Q: What is the target, and where does the binder sit?

A: It is a response regulator transcription factor from Bacteroidota, possibly just one domain. A nanobody is modelled against its helices and neighbouring loops. All structures and effects here come from comparing computer predictions, not from measurement.

Q: I number each chain sequentially, without an antibody scheme.

The target is: MTKKLLICDDDINIIEMLEIVLDDTPIEIITETDSKKVFDLIKERTPNLVLLDLWMPVVSGDQVLRQIRESEQIGDLPVLIMSAAQDGKEVAMRSGADGYIAKPFDIDELIAKVEELIGMN

The starting nanobody is: EVQVVESGGGLVQPGGSLRLSCAASGFSSDYRILLVGWYRQAPGNQHERVAIIRRSGRTRYPDSVKGRFTISRDNAKNTGYLQMNSLKSEDTAVYYCATAWVSSSAEYLLYWGQGTQVTVSS

A model of the two together, with the target as the first chain:
């Protein structure tokens, strides 16, 4: 059974780096730079984990997370928040995230957290 | 200007060896390298990762090249290397280097080189 990770970050350099790093895992990667599209993409592709940047234009990551948590169908979907913001961990936990990673991050630690959350049963 | 340049490609007979280099320049001193990766693309195929080395020194290879290819790096020169031994005709491709970097202010950079051709033919 192939696990699917949806990554949303408006920084294309982060997206491309994560695709390269995660390419040696069995995880199917779905990427999006536009936070407004994330909710519909979750319904279409049914990912097992969402890795979500906190500060994005128009719709922030905590707003996307709230939208997820308010949904009857997908409210329990695991969400991992990434952020460089000083209060990012507090915002992530308050908004109902399942995990948090500070930027800058260690690639090995990111992979370990992703594998933990995407495979949590 | 930031540049990533591959070199060392060429024509080689089956069973031969090549050493590719990936030289990165133009980065300010507050950037540190996170990983170096080598990818290849043959005509009509998708990009295939053939080697990755992370800042920790950990390496990964697909089964198609494991035991024949070795990735390494020289951090003092900001240069990555791919030693390719026991080359086969199916290794014929354009080889690309990718480098990922991070600054102390959490700016992440990814640069691809323009590619170097490797041709394995008798």
């Amino acid at each position: 059974m192939t696990k699917k990770l949806l990554i949303c970050d408006d920084d294309i350099n982060i997206i491309e780096m994560l695709e390269i790093v995660l390419d040696d895992t069995p995880i199917e990667i779905i990427t999006e730079t536009d936070s407004k599209k994330v909710f519909d993409l979750i319904k279409e592709r049914t990912p097992n984990l969402v890795l979500l940047d906190l500060w994005m234009p128009v719709v922030s990551g905590d707003q996307v997370l709230r939208q997820i948590r308010e949904s009857e169908q997908i409210g329990d979907l695991p969400v991992l928040i990434m952020s460089a913001a000083q209060d990012g961990k507090e915002v992530a936990m308050r908004s109902g995230a399942d995990g948090y990673i500070a930027k800058p991050f260690d690639i090995d630690e990111l992979i370990a957290k992703v594998e933990e959350l995407i495979g949590m049963n | 200007e930031v540049q990533v340049v591959e070199s060392g490609g060429g024509l080689v007979q089956p069973g031969g060896s090549l050493r590719l280099s990936c030289a990165a320049s133009g980065f300010s001193s507050d950037y540190r390298i996170l990983l170096v990766g080598w990818y290849r693309q043959a005509p009509g195929n998708q990009h295939e990762r053939v080697a990755i080395i992370r800042r920790s020194g950990r390496t990964r290879y697909p089964d198609s090249v494991k035991g024949r290819f070795t990735i390494s790096r020289d951090n003092a020169k900001n240069t990555g290397y791919l030693q390719m031994n026991s080359l086969k005709s199916e290794d014929t491709a354009v080889y690309y280097c990718a480098t990922a970097w991070v600054s102390s202010s959490a700016e992440y950079l990814l640069y691809w080189g323009q590619g170097t051709q490797v041709t394995v033919s008798s």

Does Tyr108Ala strengthen, weaken or preserve binding?

A: It weakens it, by this prediction. In CDR3, Tyr108 lies against target Ile14, Met17, Lys103, Pro104 and Phe105, and hydrogen-bonds to the Phe105 backbone. Alanine presumably leaves that space empty, and the mutant cannot be placed reliably.

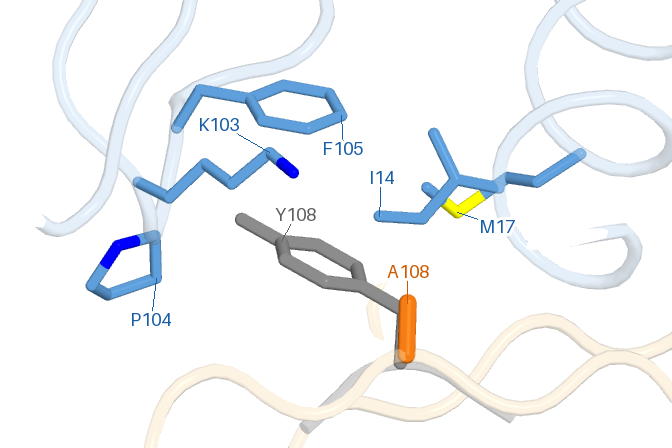
Tyr108Ala, with the old side chain gray, the new one orange, and target residues including Met17 and Phe105 blue. These views use one predicted model apiece and draw its polar contacts as dashes; only those that persist from model to model count as bonds in the text.

Q: True or false: Arg54Tyr changes binding very little.

A: False; predicted binding improves, and the change is kept. This CDR2 residue trades a salt bridge with target Asp108 for a hydrogen bond and packing with target Asp24, still touching Ile107. A ring may suit that hydrophobic neighbour better.

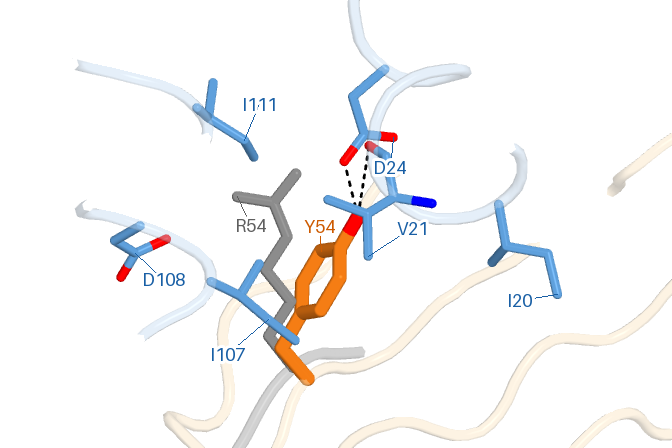
Arg54Tyr beside target Asp24, Ile107 and Asp108.

Q: Does Leu110Ile enhance binding?

A: No, it is predicted to be essentially unaltered, so leucine stays. Both isomers reach from CDR3 to target Glu16, Met17 and Ile20.

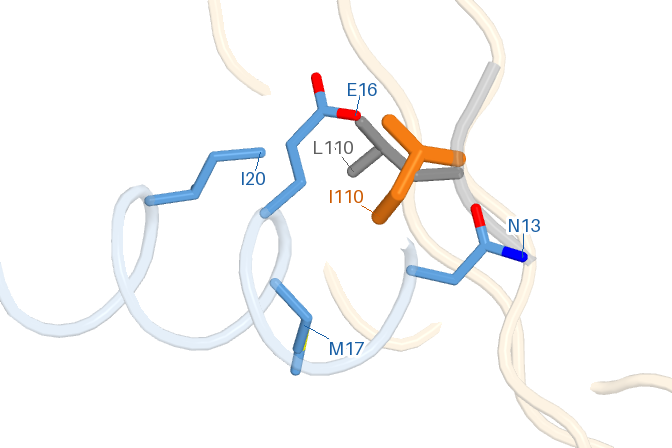
Leu110Ile beside target Glu16, Met17 and Ile20.

Q: If Leu110Tyr is the only difference, does binding stay the same?

A: No, it is expected to fall sharply. No dependable binding position emerges, perhaps because the ring is too bulky for leucine's place on the target helix.

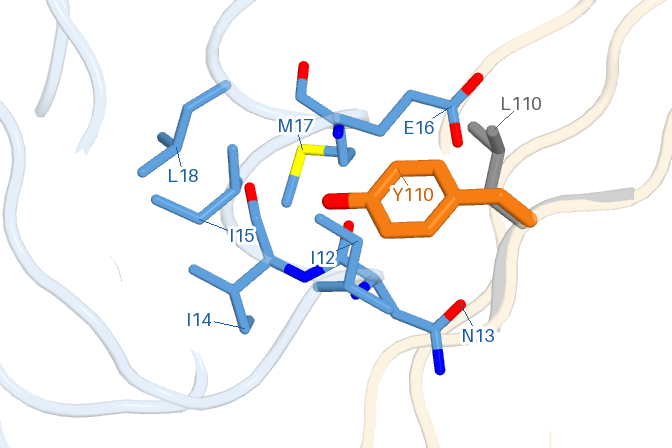
Leu110Tyr overlaid on the earlier design's pose, near target Asn13, Glu16 and Met17.

Q: Is Tyr54Leu tighter or looser than the best design so far?

A: Tighter, as modelled, and it carries forward. Leucine lets go of target Asp24 but keeps Ile107, a plausible hydrophobic match. Binder Leu34 also reaches target Ile107, and framework Tyr39 gains contacts with target Ile20 and Asp23.

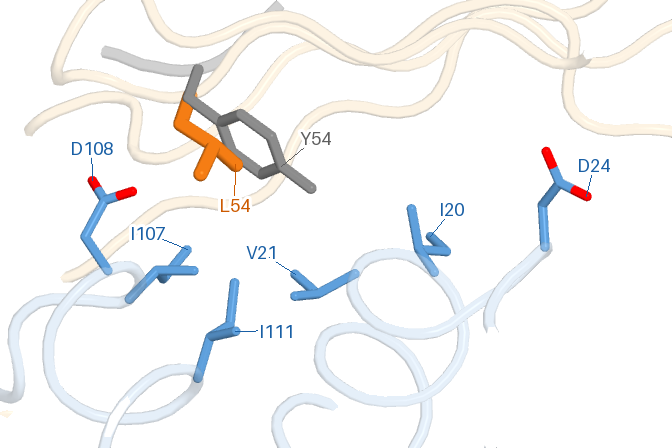
Tyr54Leu near target Asp24 and Ile107.

Q: What follows from Leu54Lys?

A: Decline, predicted to be steep. A charge replaces the leucine against target Ile107, and the docking becomes uncertain. That nonpolar surface probably accommodates charge poorly.

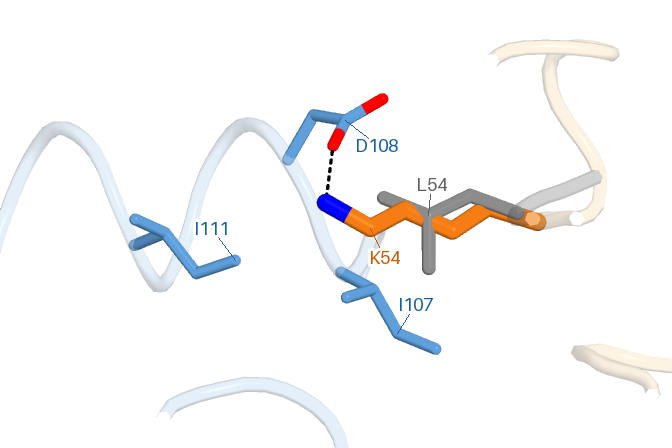
Leu54Lys near target Ile107, Asp108 and Ile111.

Q: What is your estimate for Ile33Met, Leu54Tyr and Arg58Thr together?

A: Stronger predicted binding, making this the best design so far. Tyr54 spans target Val21, Ile107 and Ile111, where leucine reaches only Ile107. In CDR2, Thr58 replaces arginine's salt bridge to target Asp108 with a hydrogen bond. CDR1 position 33 makes no consistent contact either way. The changes come together, so none can take the credit.

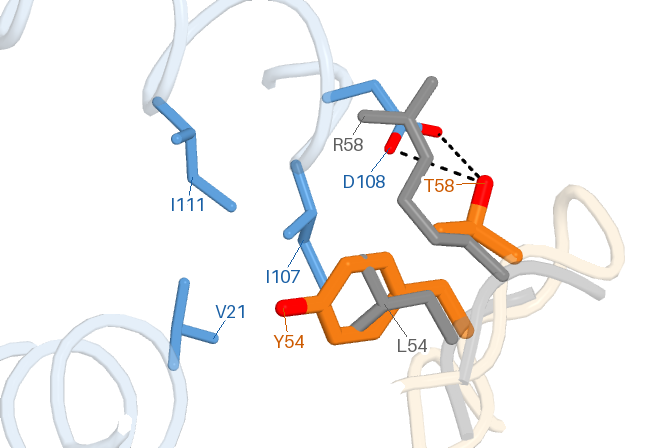
Leu54Tyr and Arg58Thr with target Val21, Ile107, Asp108 and Ile111.

Q: True or false: Arg60Lys makes little difference.

A: False; computed binding improves, and lysine is kept. This CDR2 residue retains the salt bridge to target Asp24 but loses arginine's packing against it. The contacts do not explain the gain.

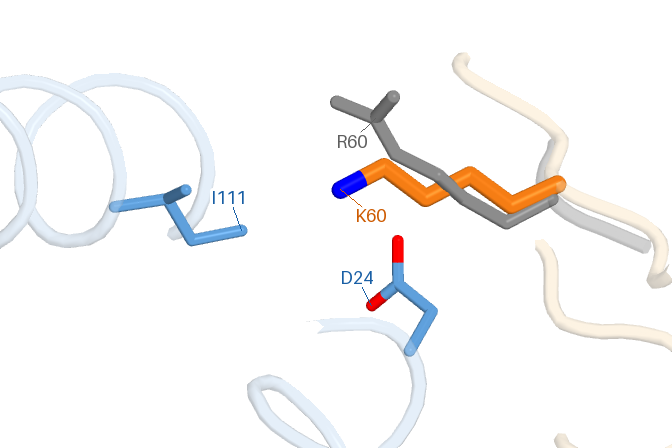
Arg60Lys with target Asp24 and Ile111.

Q: Is binding enhanced by Tyr108Gln?

A: No, it is greatly diminished in the prediction. Glutamine preserves the hydrogen bonds but misses target Ile14, while binder Tyr54 loses target Val21 and Ile111. Hydrogen bonding apparently cannot substitute for the ring's broad surface.

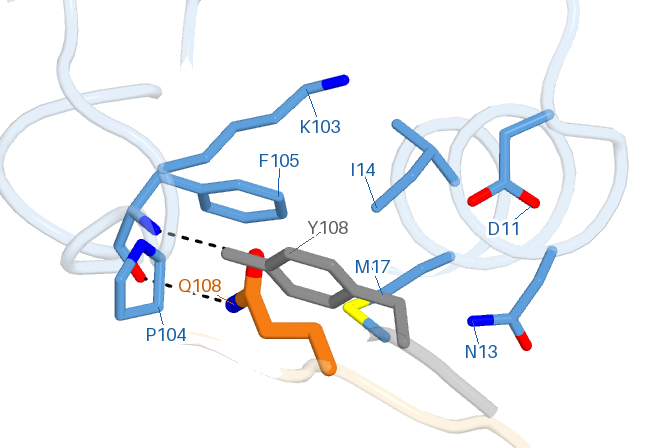
Tyr108Gln among target Ile14, Met17, Pro104 and Phe105.

Q: With Leu109Asn alone, does binding hold steady?

A: No, it is expected to decrease. Either side chain at this CDR3 position only grazes target Asn13, but binder Tyr39 and Leu110 both lose target Ile20, suggesting an indirect effect.

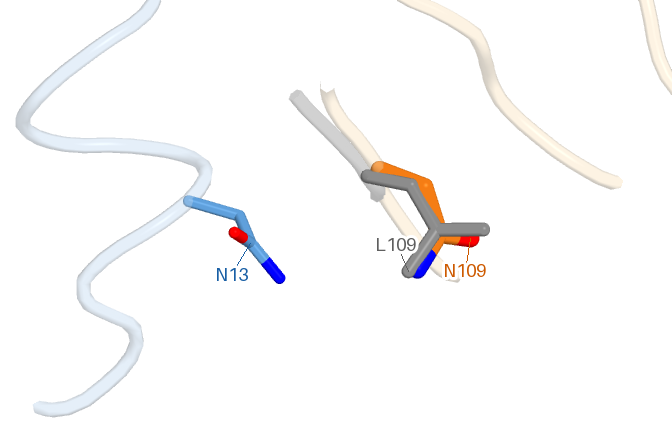
Leu109Asn near target Asn13.

Q: Is the Leu35Arg mutant tighter or looser?

A: Far looser, as computed. In CDR1, Leu35 rests on target Met17 and Ile107. Arginine yields no convincing complex, probably because it pushes a long, charged side chain between hydrophobic ones.

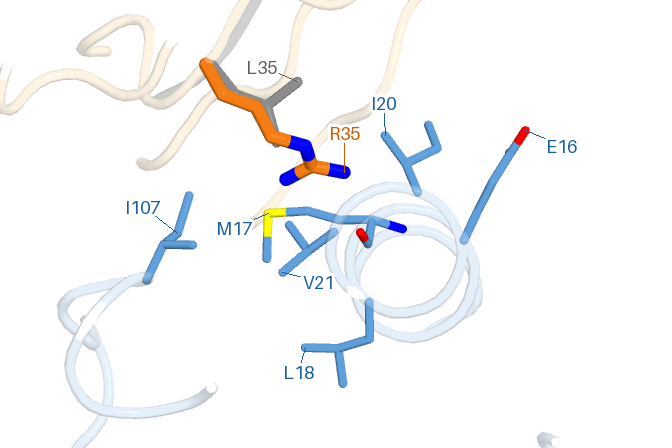
Leu35Arg overlaid on the earlier design's pose, near target Met17, Ile20 and Ile107.

Q: How would you sum up Leu110Lys?

A: A large predicted decline. Leucine's packing against target Glu16, Met17 and Ile20 gives way to an uncertain placement. The nearby glutamate seemingly cannot compensate for putting charge against the other two.

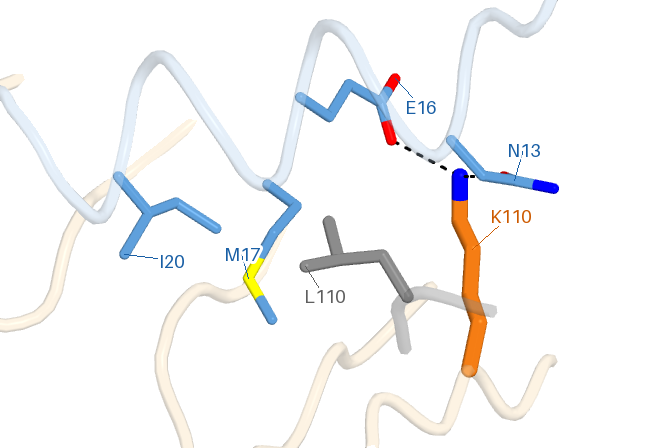
Leu110Lys beside target Glu16, Met17 and Ile20.

Q: Do you expect Leu109Ser to strengthen, weaken or preserve binding?

A: Weaken, by this estimate. Serine also just brushes target Asn13, and binder Tyr39 and Leu110 again lose target Ile20. Leucine may help hold CDR3 in position.

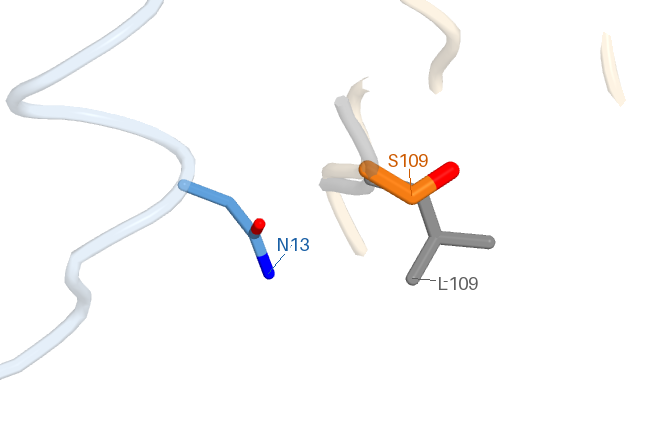
Leu109Ser near target Asn13.

Q: True or false: Lys60Asn leaves binding much as it is.

A: False; predicted binding deteriorates greatly. Asparagine still touches target Asp24, but, being neutral, forms no salt bridge. That pairing, available to both lysine and arginine, appears important, even though binder Arg49 gains a bridge to target Asp23.

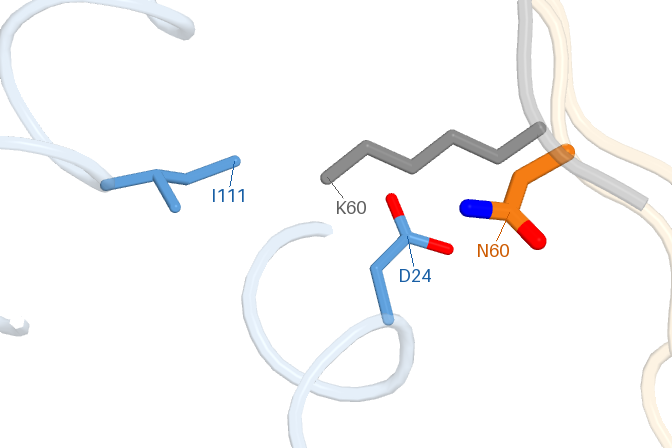
Lys60Asn with target Asp24 and Ile111.

Q: Does Tyr54Val enhance binding?

A: No, modelled binding is diminished. Tyrosine covers target Val21, Ile107, Asp108 and Ile111, whereas valine keeps only Ile107, probably for lack of reach. Binder Lys60 also loses its salt bridge.

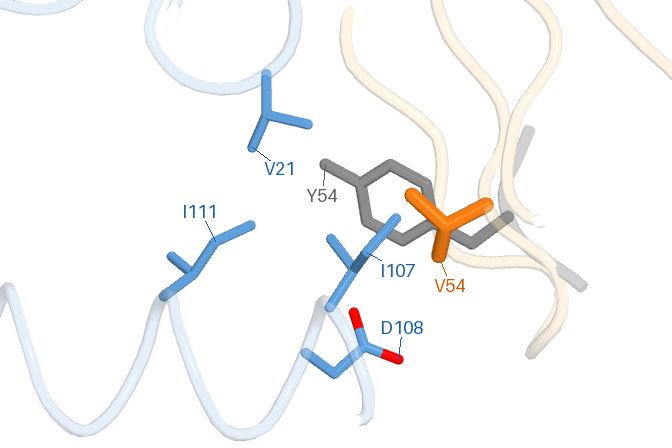
Tyr54Val near target Val21, Ile107, Asp108 and Ile111.

Q: If only Tyr108Leu separates a mutant from the best design so far, is binding the same?

A: No, it is predicted to drop steeply, with no trustworthy pose. Leucine is hydrophobic, but lacks the flat ring and the hydroxyl that seem to fit tyrosine to the target's Pro104 and Phe105 loop.

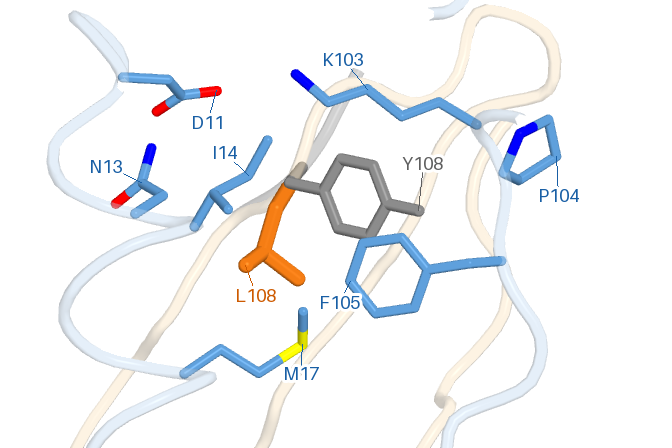
Tyr108Leu overlaid on the earlier design's pose, near target Ile14, Pro104 and Phe105.

Q: Does Thr58Asn bind more tightly or more loosely?

A: Much more loosely, by the prediction. Both residues hydrogen-bond to target Asp108, so that contact does not explain it. Binder Tyr54 loses target Val21 and Ile111, hinting that threonine helps position the ring.

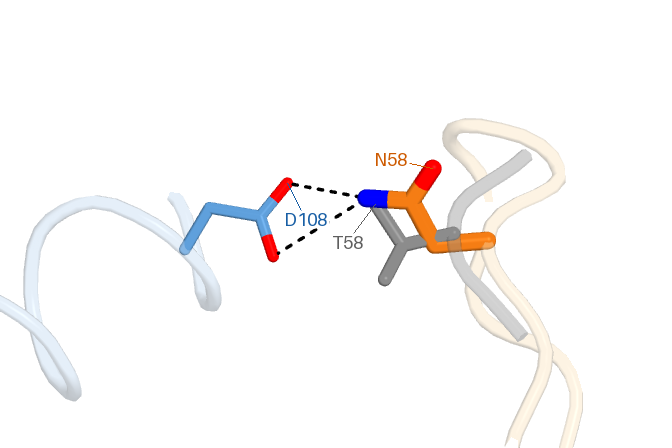
Thr58Asn beside target Asp108.

Q: Which design ranks highest overall?

A: The one carrying Ile33Met, Arg54Tyr, Arg58Thr and Arg60Lys. Its interface is confidently modelled, and it is predicted to bind far better than the start.

Its sequence is: EVQVVESGGGLVQPGGSLRLSCAASGFSSDYRMLLVGWYRQAPGNQHERVAIIYRSGTTKYPDSVKGRFTISRDNAKNTGYLQMNSLKSEDTAVYYCATAWVSSSAEYLLYWGQGTQVTVSS

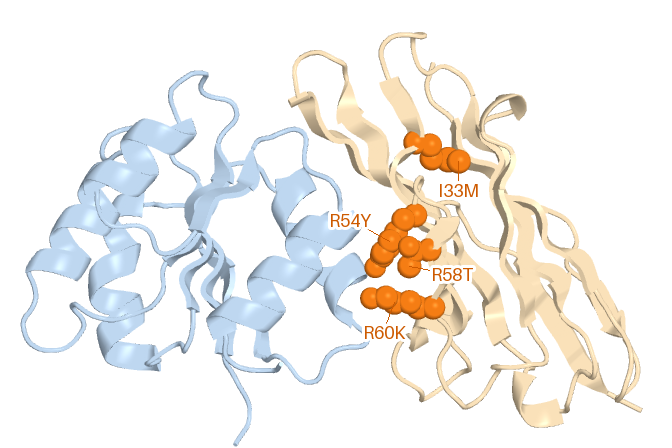
The whole complex, with the target pale blue, the binder pale orange and side chains that differ from the start as orange spheres.

Q: What does this target want from a binder?

A: The predictions favor nonpolar cover for target Met17, Ile20 and Ile107, with polar partners for the acidic residues nearby. On the binder, that means tyrosine at 108, leucine at 35, and leucine or isoleucine at 110, apparently supported by Leu109. Position 54 suits a sizeable uncharged residue: leucine outranks tyrosine in the starting background, while tyrosine features in the best design alongside Met33 and Thr58.

At the edge, they favor a positive charge at binder position 60, preferably lysine, facing target Asp24, and threonine over asparagine at 58, facing target Asp108. They disfavor positive charge at binder positions 35, 54 and 110, a bulky ring at 110, small polar residues at 109, and loss of the tyrosine at 108.